The target was a bifunctional RNase H/acid phosphatase from Pseudomonadota, possibly just one domain of it.

Target sequence: MPRLFLVRHAEPATSWGGEALDPGLSDLGREQAEAAAKSLSAIGNLAVVSSPMLRCRETAAPYAALRGVAPRIEPRVSEVVAPASVQDRRNWLRETFPWDDGVVRRQWNDVAEDLRAWREACGAALREMTTDTVVFTHFIAINAIVSAASKSAETIVFRPAHCSITELELASTGLRVVRLGGEMRSADVR

Starting nanobody, numbered sequentially along the chain: DVQLVESGGGLVQPGGSLRLSCAASGRTFSKRIIGWFRQAPGKAREFVVAIHGSIRSDDAVSLEGRFTISRDNAKNTVYLQINSLRPEDTAVYYCASTREGYTELLLRESDVAYWGQGTLVTVSS

A model of the two together, with the target as the first chain:
């Protein structure tokens, strides 16, 4: 059964929903990515898959270099996309996927159908994997996958920190949650 | 401190179903992993399944998906649904809780901070 490791990208150069469209990593983010590569090397020789977003590709790069491979780009594990009509993407994210402590979570049945389809696509991408794989992806995508694997209706089930590693196992019955990645502290909200 | 009280054990026939309850008390119930272990006669205590918030593990692979954990936050109670019961499922079932901040859903005994007293499930034809 393939072991699948979801890594939230390292700290980006600008805050989540900020001014840049596709930022790379901050200096701290590059340090986090190097540390993640060491942790992943201790796990084993993993196939490398990444979201197309620069912050994910840059997070994957140190481990991919150790493996001597180029990451495979998988668009289905990319960042959730706000509707074109949305003027304030950050506010849309907080309203659609509330993640603060003590805040009531939105339910997947209560969000737009295209978001539910996106969630299914995230899961489908993982279910197609045939070898032990690390997937560099995003906060919301990790929650979409983990909530589906644990049969939770909540849009946000935990708050994975930058470069945290969440382990799943692809069994004949579907994805199983093995281990949650470390959760962010308030200082990680960027 | 956390107190864990199991209930719902009893005698069932093979192929039957049973739901165990674990009532938790204490201020930190919602921030802990709650899980079930079992101990069959003459055997070591083994992990069954766990839940963290709304995230549940699958049961142990050897249990073939027959064991499902769920949670009722309003009642501070965790449930273990056991389906398609077999004689080898005969055991004392223990509710268990980790300390706050623990994130490994596949628990070992060493990860457990608090144990319930256990409830006996007997599967007999």
């Amino acid at each position: 059964m393939p072991r699948l490791f979801l890594v939230r990208h390292a700290e980006p150069a600008t805050s989540w929903g900020g001014e840049a469209l596709d930022p790379g990593l901050s200096d701290l983010g590059r340090e986090q990515a190097e540390a993640a590569a060491k942790s992943l090397s201790a796990i084993g020789n993993l196939a490398v898959v990444s979201s197309p977003m620069l912050r994910c590709r840059e997070t994957a790069a140190p481990y991919a270099a150790l493996r001597g491979v180029a990451p495979r780009i998988e668009p289905r594990v990319s960042e959730v996309v706000a509707p074109a009509s949305v003027q304030d993407r950050r506010n849309w994210l907080r309203e659609t996927f509330p993640w603060d402590d003590g805040v009531v979570r939105r339910q997947w049945n209560d969000v737009a159908e295209d978001l539910r389809a996106w969630r299914e696509a995230c899961g489908a991408a993982l279910r197609e994997m045939t070898t032990d794989t690390v997937v560099f992806t995003h906060f919301i995508a990790i929650n979409a996958i983990v909530s589906a694997a644990s049969k939770s209706a909540e849009t946000i089930v935990f708050r994975p920190a930058h470069c945290s590693i969440t382990e799943l196992e692809l069994a004949s019955t579907g994805l199983r949650v093995v281990r949650l990645g470390g959760e962010m502290r308030s200082a990680d909200v960027r | 401190d956390v107190q864990l009280v199991e209930s719902g054990g009893g005698l069932v026939q093979p192929g039957g179903s049973l739901r165990l309850s674990c009532a938790a008390s204490g201020r930190t119930f919602s921030k802990r992993i709650i899980g079930w272990f079992r101990q069959a006669p003459g055997k070591a205590r083994e992990f069954v399944v766990a839940i963290h918030g709304s995230i549940r593990s699958d049961d142990a692979v050897s249990l073939e998906g027959r064991f499902t954990i769920s949670r009722d936050n309003a009642k501070n109670t965790v449930y273990l649904q056991i389906n398609s019961l077999r004689p080898e499922d005969t055991a004392v079932y223990y509710c268990a809780s980790t300390r706050e901040g623990y994130t490994e859903l596949l628990l070992r005994e060493s990860d457990v901070a608090y144990w319930g007293q256990g409830t006996l499930v007997t599967v007999s034809s």

All structures and outcomes here were computed rather than measured, with each effect judged from how favorable a predicted interface looked.

The first candidate replaced His52 with Tyr in the nanobody's CDR2, and predicted affinity rose sharply. The starting design had no reliable docking position, so there were no old contacts to compare. Tyr52 lay against Leu180 and Glu183 in a target loop and hydrogen-bonded to the glutamate. Its larger, less polar ring probably made a better partner for the leucine. This candidate became the template, the running best on which further replacements were made.

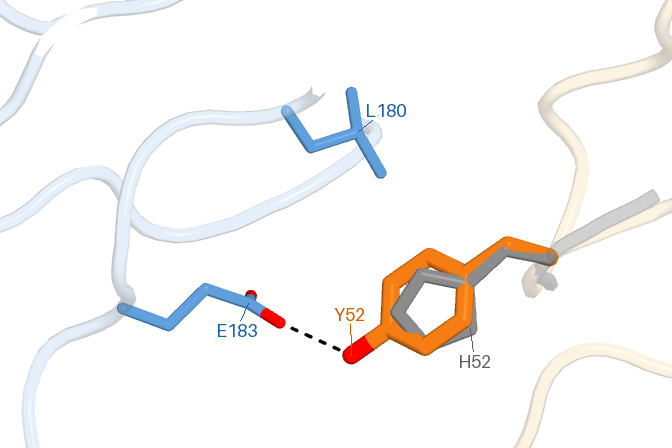
His52 to Tyr near target Leu180 and Glu183, with the old side chain in gray, the new one in orange and target residues in blue. The close-ups each come from a single predicted structure, whose polar contacts are dashed; the discussion ignores those that don't recur across predictions.

Changing Asp58 to Tyr, also in CDR2, gave what was expected to be a stronger binder. The aspartate had formed a salt bridge with Arg176 on a target strand, whereas the tyrosine rested against that arginine. An aromatic face suits arginine's flat, charged end, and it may have been worth more than an ion pair competing with water. Tyr58 joined Tyr52 in the template.

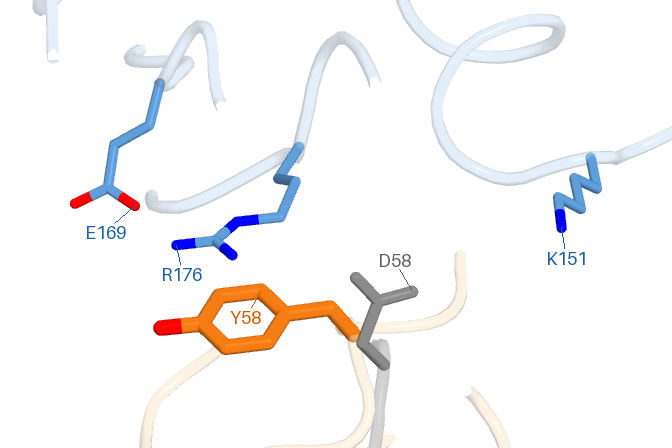
Asp58 to Tyr, shown with target Lys151, Glu169 and Arg176.

With Ser54 to Asp in CDR2, predicted affinity fell. The serine had hydrogen-bonded to Ser152 and Glu154 in a target loop. Aspartate kept the bond to Ser152 but put a negative charge beside Glu154, a likely source of repulsion. Nearby, new hydrogen bonds formed to target Ser150, Arg176 and Val177, while other contacts with Ser150, Lys151 and Arg176 disappeared. The template kept its serine.

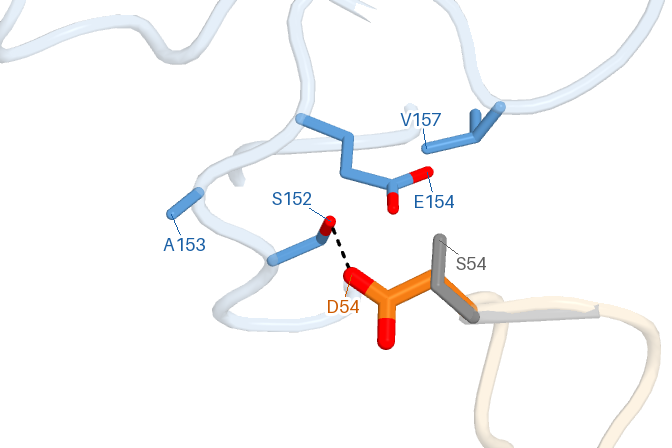
Ser54 to Asp beside target Ser152, Ala153, Glu154 and Val157.

The candidate carrying Arg56 to Glu in CDR2 was expected to be a weaker binder. Arginine had reached the backbone of target Ser150 and Lys151, where a helix gives way to a loop, but glutamate only grazed Ser150. Backbone carbonyls welcome a hydrogen-bond donor, which a carboxylate is not, and that probably explained the loss. The binder's Ser57 and Tyr58 gained hydrogen bonds to the target strand, although Tyr52 and Tyr58 each gave up some packing. Arg56 stayed.

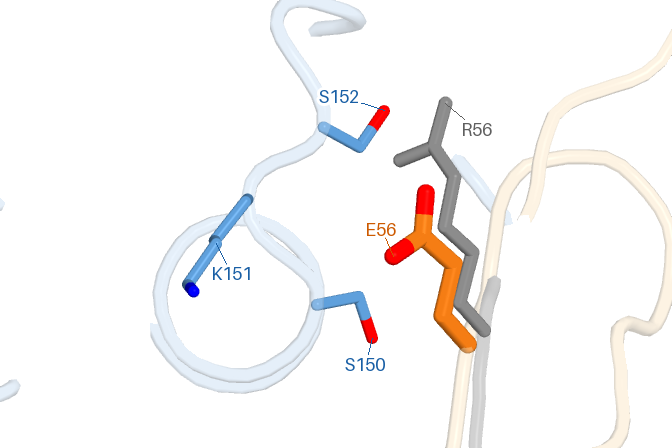
Arg56 to Glu, with target Ser150, Lys151 and Ser152.

Predicted affinity dropped steeply when Ile55 in CDR2 became Leu. Isoleucine had nestled in a largely hydrophobic pocket of the target, formed by Val146 and Ser150 from the helix, Val177 from the strand, and Val157, Phe158 and Leu180 from loops. Leucine touched only Val146, Ser150 and Leu180. The two side chains are the same size but branch at different carbons, so the pocket seemed to select for shape as well as hydrophobicity. Isoleucine was retained.

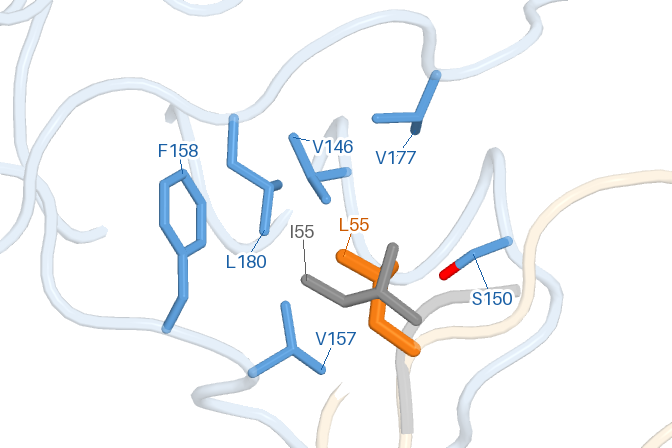
Ile55 to Leu among target Val146, Ser150, Val157, Phe158, Val177 and Leu180.

In CDR3, Glu104 to Arg raised predicted affinity. This traded a salt bridge with target Arg179 for an arginine lying against another arginine, which charge alone would not recommend. Arginines can stack, however, and the more telling change may have been in CDR2. There Ser57 gained a hydrogen bond to the backbone of target Val177, and the backbones of Tyr58 and Asp59 bonded to target Arg176.

Some packing was lost in exchange: Ile55 with target Ser150, Tyr58 with Arg176, and Thr103 with Leu180. The nanobody appeared to have settled differently along the strand. The template now carried Tyr52, Tyr58 and Arg104.

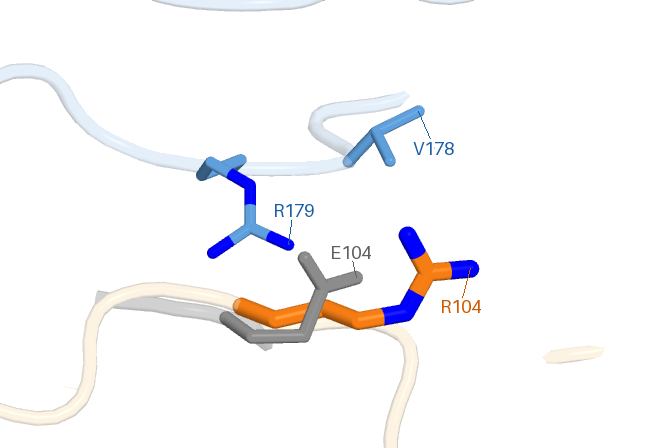
Glu104 to Arg next to target Val178 and Arg179.

Ser57 to Pro in CDR2 was expected to make a much weaker binder. The serine's hydrogen bond to the backbone of target Val177 vanished, and proline found no lasting contact. Tyr58 lost its backbone bond to target Arg176 and leaned on Lys151, while framework residue Glu64 lost its salt bridge to that lysine. Proline has no hydroxyl and restricts the backbone, so it probably both removed an anchor and distorted the loop. The replacement was dropped.

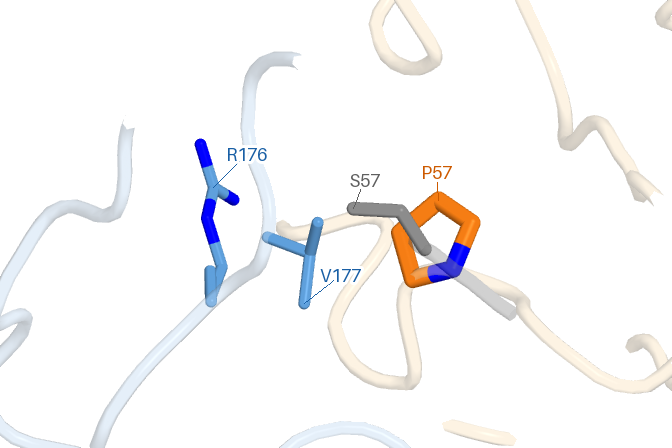
Ser57 to Pro, shown with target Arg176 and Val177.

Ser54 to Asp was tried again, now on the template containing Arg104, and predicted affinity fell a long way. The serine's hydrogen bonds to target Ser152 and Glu154 both went, leaving the aspartate near the like charge of Glu154. The whole binder shifted, breaking the bond from Tyr52 to target Glu183 and the backbone bonds from Tyr58 and Asp59 to Arg176. Both templates thus seemed to prefer a neutral hydroxyl here, and Ser54 remained.

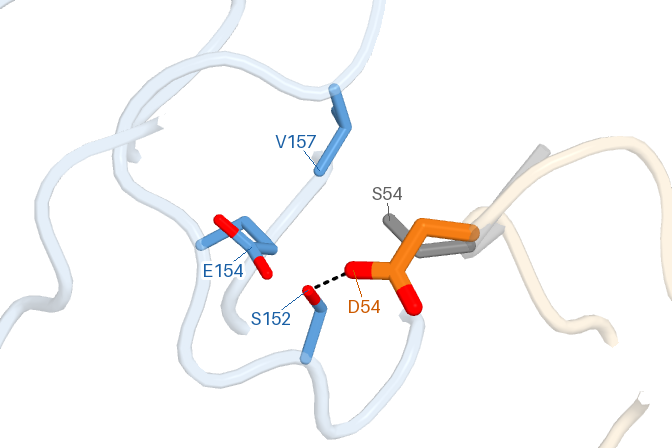
Ser54 to Asp, with target Ser152, Glu154 and Val157.

Replacing Asp59 with Gln in CDR2 lowered predicted affinity. Asp59 had bonded to target Arg176 through its backbone, yet glutamine, with the same backbone atoms, made no persistent contact. Ser57 lost its bond to target Val177, and framework Val61 came away from target Thr173. Tyr58 exchanged its backbone bond to Arg176 for packing and a side-chain hydrogen bond. The aspartate may have mattered by shaping the loop, and it was kept.

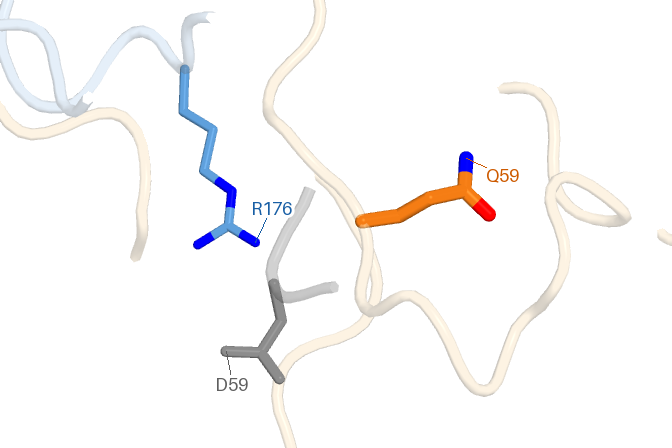
Asp59 to Gln near target Arg176.

Asp59 to Glu produced a candidate expected to be a far weaker binder. The charge was preserved, but again the backbone bond to target Arg176 disappeared, along with the strand hydrogen bonds of Ser57 and Tyr58 and the contact of Val61 with target Thr173. Extra packing by Ile55, Tyr58 and Leu105 did not compensate. Both longer side chains had disturbed the same stretch, suggesting that aspartate's compact shape counted for more than its charge. The contacts did not make clear why glutamate fared worse than glutamine. The template was unchanged.

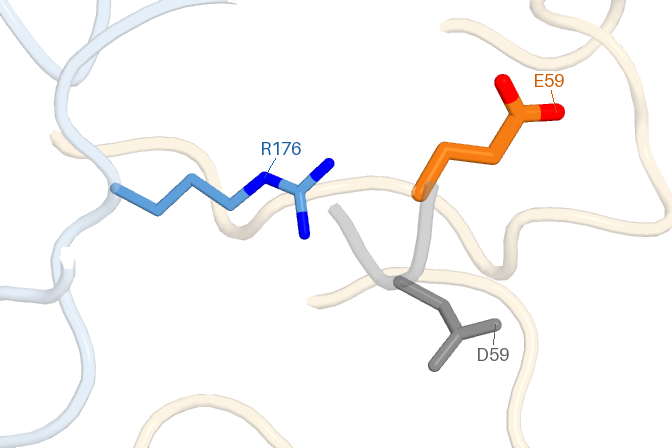
Asp59 to Glu near target Arg176.

A large fall in predicted affinity followed Arg104 to Thr in CDR3. Where arginine had lain against target Arg179, the short threonine merely brushed Val178 and Arg179. The strand hydrogen bonds of Ser57, Tyr58 and Asp59 were lost, and the packing seen earlier with Glu104 returned. Removing the like charge therefore brought no net benefit, and the long side chain seemed to help hold the binder in register. Arg104 stayed.

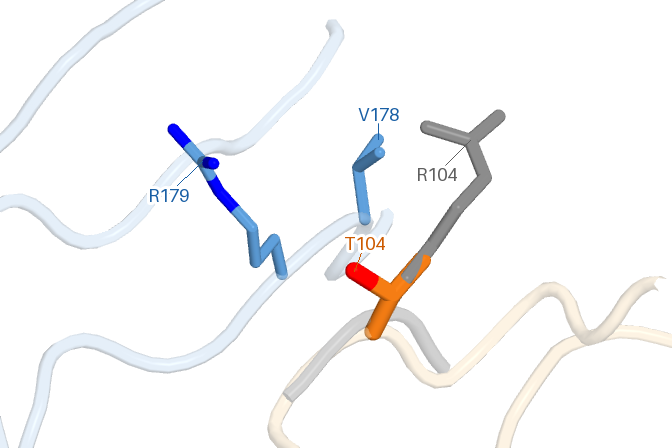
Arg104 to Thr beside target Val178 and Arg179.

Tyr52 to Phe in CDR2 left predicted affinity essentially unchanged. Phenylalanine still rested on target Leu180 but, lacking the hydroxyl, could not hydrogen-bond to Glu183. That bond was apparently dispensable, which pointed to the ring as the main source of the earlier gain over histidine. With nothing gained, the template retained tyrosine.

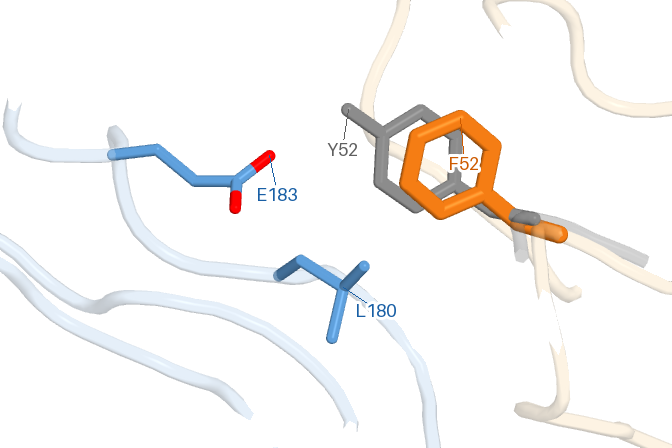
Tyr52 to Phe, shown with target Leu180 and Glu183.

The candidate with Arg104 to Tyr was expected to be a weaker binder. Its ring lay against target Val178 and Arg179, removing the like-charge pairing, but Ser57, Tyr58 and Asp59 again lost their hydrogen bonds to the strand. Fuller local contact may explain why tyrosine cost less than threonine. Of the residues tried at this position, only arginine came with that whole set of CDR2 bonds, and it remained in the template.

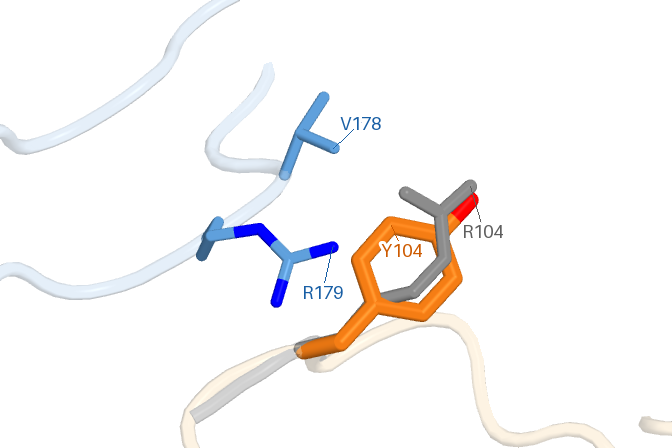
Arg104 to Tyr beside target Val178 and Arg179.

Revisiting Ile55 to Leu on the template with Arg104 brought a sharp fall in predicted affinity. Leucine kept contact with target Val146, Val157 and Leu180 and picked up Ser150, but it missed Phe158 and Val177. It had missed that same pair before, strengthening the inference that isoleucine's branching let it fill this part of the pocket. Ile55 was kept.

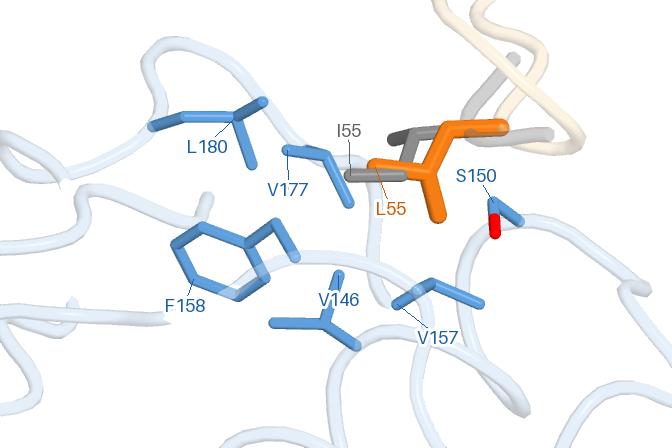
Ile55 to Leu, with target Val146, Ser150, Val157, Phe158, Val177 and Leu180.

With Leu105 to Trp in CDR3, the nanobody was expected to be a much weaker binder. Leucine had sat against target Leu180 while its backbone paired with that of Val178. The tryptophan candidate could not be placed reliably on the target, so there were no new contacts to interpret. One plausible reading was that the bulky indole did not fit where the two backbones came together. The template kept leucine.

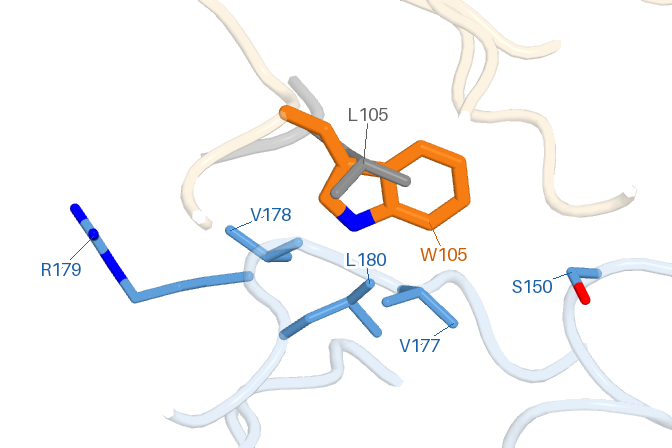
Leu105 to Trp, shown with target Ser150, Val177, Val178, Arg179 and Leu180.

Predicted affinity fell for Ser57 to Leu. Leucine lay against target Arg176 but could not reproduce the serine's hydrogen bond to the backbone of Val177. Asp59 and Leu106 also lost their contacts with Arg176, although Ile55 and Thr103 gained some packing elsewhere. Together with the proline result, this suggested that a small hydroxyl suited the strand's backbone better than a nonpolar side chain. Ser57 was retained.

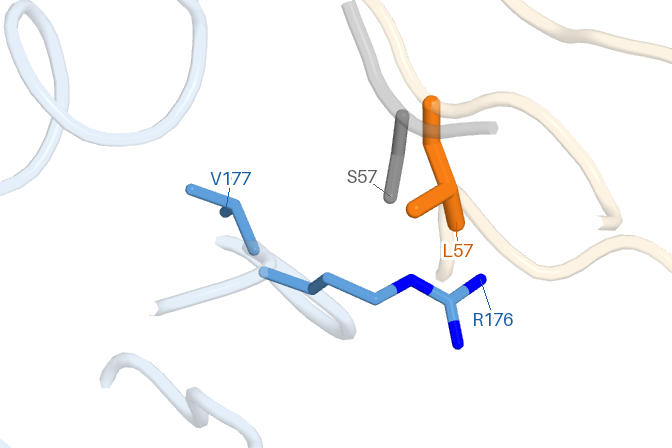
Ser57 to Leu near target Arg176 and Val177.

Exchanging Leu105 for Phe lowered predicted affinity greatly. The backbone bond to target Val178 survived, but the ring lay against Val177, whereas leucine had contacted Leu180. In CDR2, Ser57, Tyr58 and Asp59 all lost their strand hydrogen bonds, and Tyr58 came to rest on target Lys151. As with tryptophan, an aromatic side chain seemed too bulky here, perhaps crowding CDR2 out of place. The replacement was not kept.

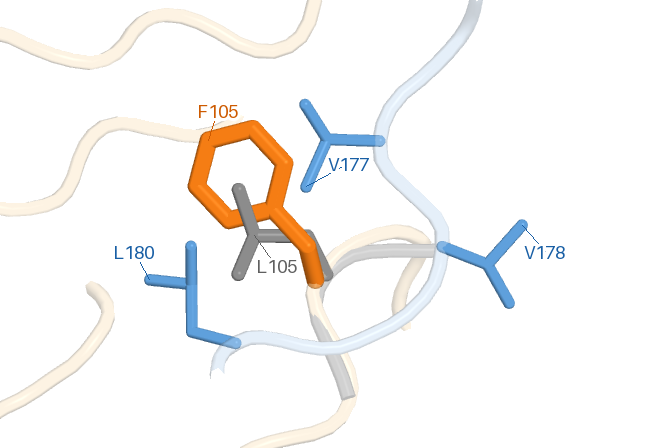
Leu105 to Phe, with target Val177, Val178 and Leu180.

The best design overall combined His52 to Tyr, Asp58 to Tyr and Glu104 to Arg. It was expected to be a far stronger binder than the starting nanobody, and its interface was predicted with confidence.

Its sequence: DVQLVESGGGLVQPGGSLRLSCAASGRTFSKRIIGWFRQAPGKAREFVVAIYGSIRSYDAVSLEGRFTISRDNAKNTVYLQINSLRPEDTAVYYCASTREGYTRLLLRESDVAYWGQGTLVTVSS

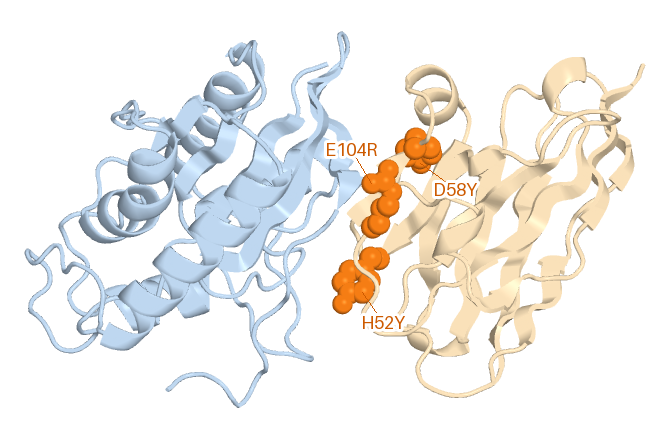
The whole final complex, with the target in pale blue, the binder in pale orange and the side chains that differ from the start as orange spheres.

The predictions favored a binder that gripped the target from Arg176 to Leu180 with both CDR2 and CDR3. In CDR3, Thr103, Leu105 and Leu106 paired backbones with target Leu180 and Val178, while in CDR2, Ser57, Tyr58 and Asp59 hydrogen-bonded to target Val177 and Arg176. Framework Val61 and Glu64 added contacts with target Thr173 and Lys151.

Among the binder's side chains, the predictions preferred isoleucine at 55 for the hydrophobic pocket, and tyrosine or phenylalanine at 52 and leucine at 105 against target Leu180. They favored small hydroxyls at 54 and 57, a compact aspartate at 59, tyrosine over aspartate at 58, and arginine at 56 and 104. The things to avoid were an acid at 54 beside target Glu154, glutamate at 56, leucine at 55, proline or leucine at 57, longer side chains at 59 and aromatic bulk at 105. Salt bridges to the target's arginines were a poor guide, since both that were replaced gave way to higher predicted affinity, and close fit along the strand and in the pocket appeared to matter more.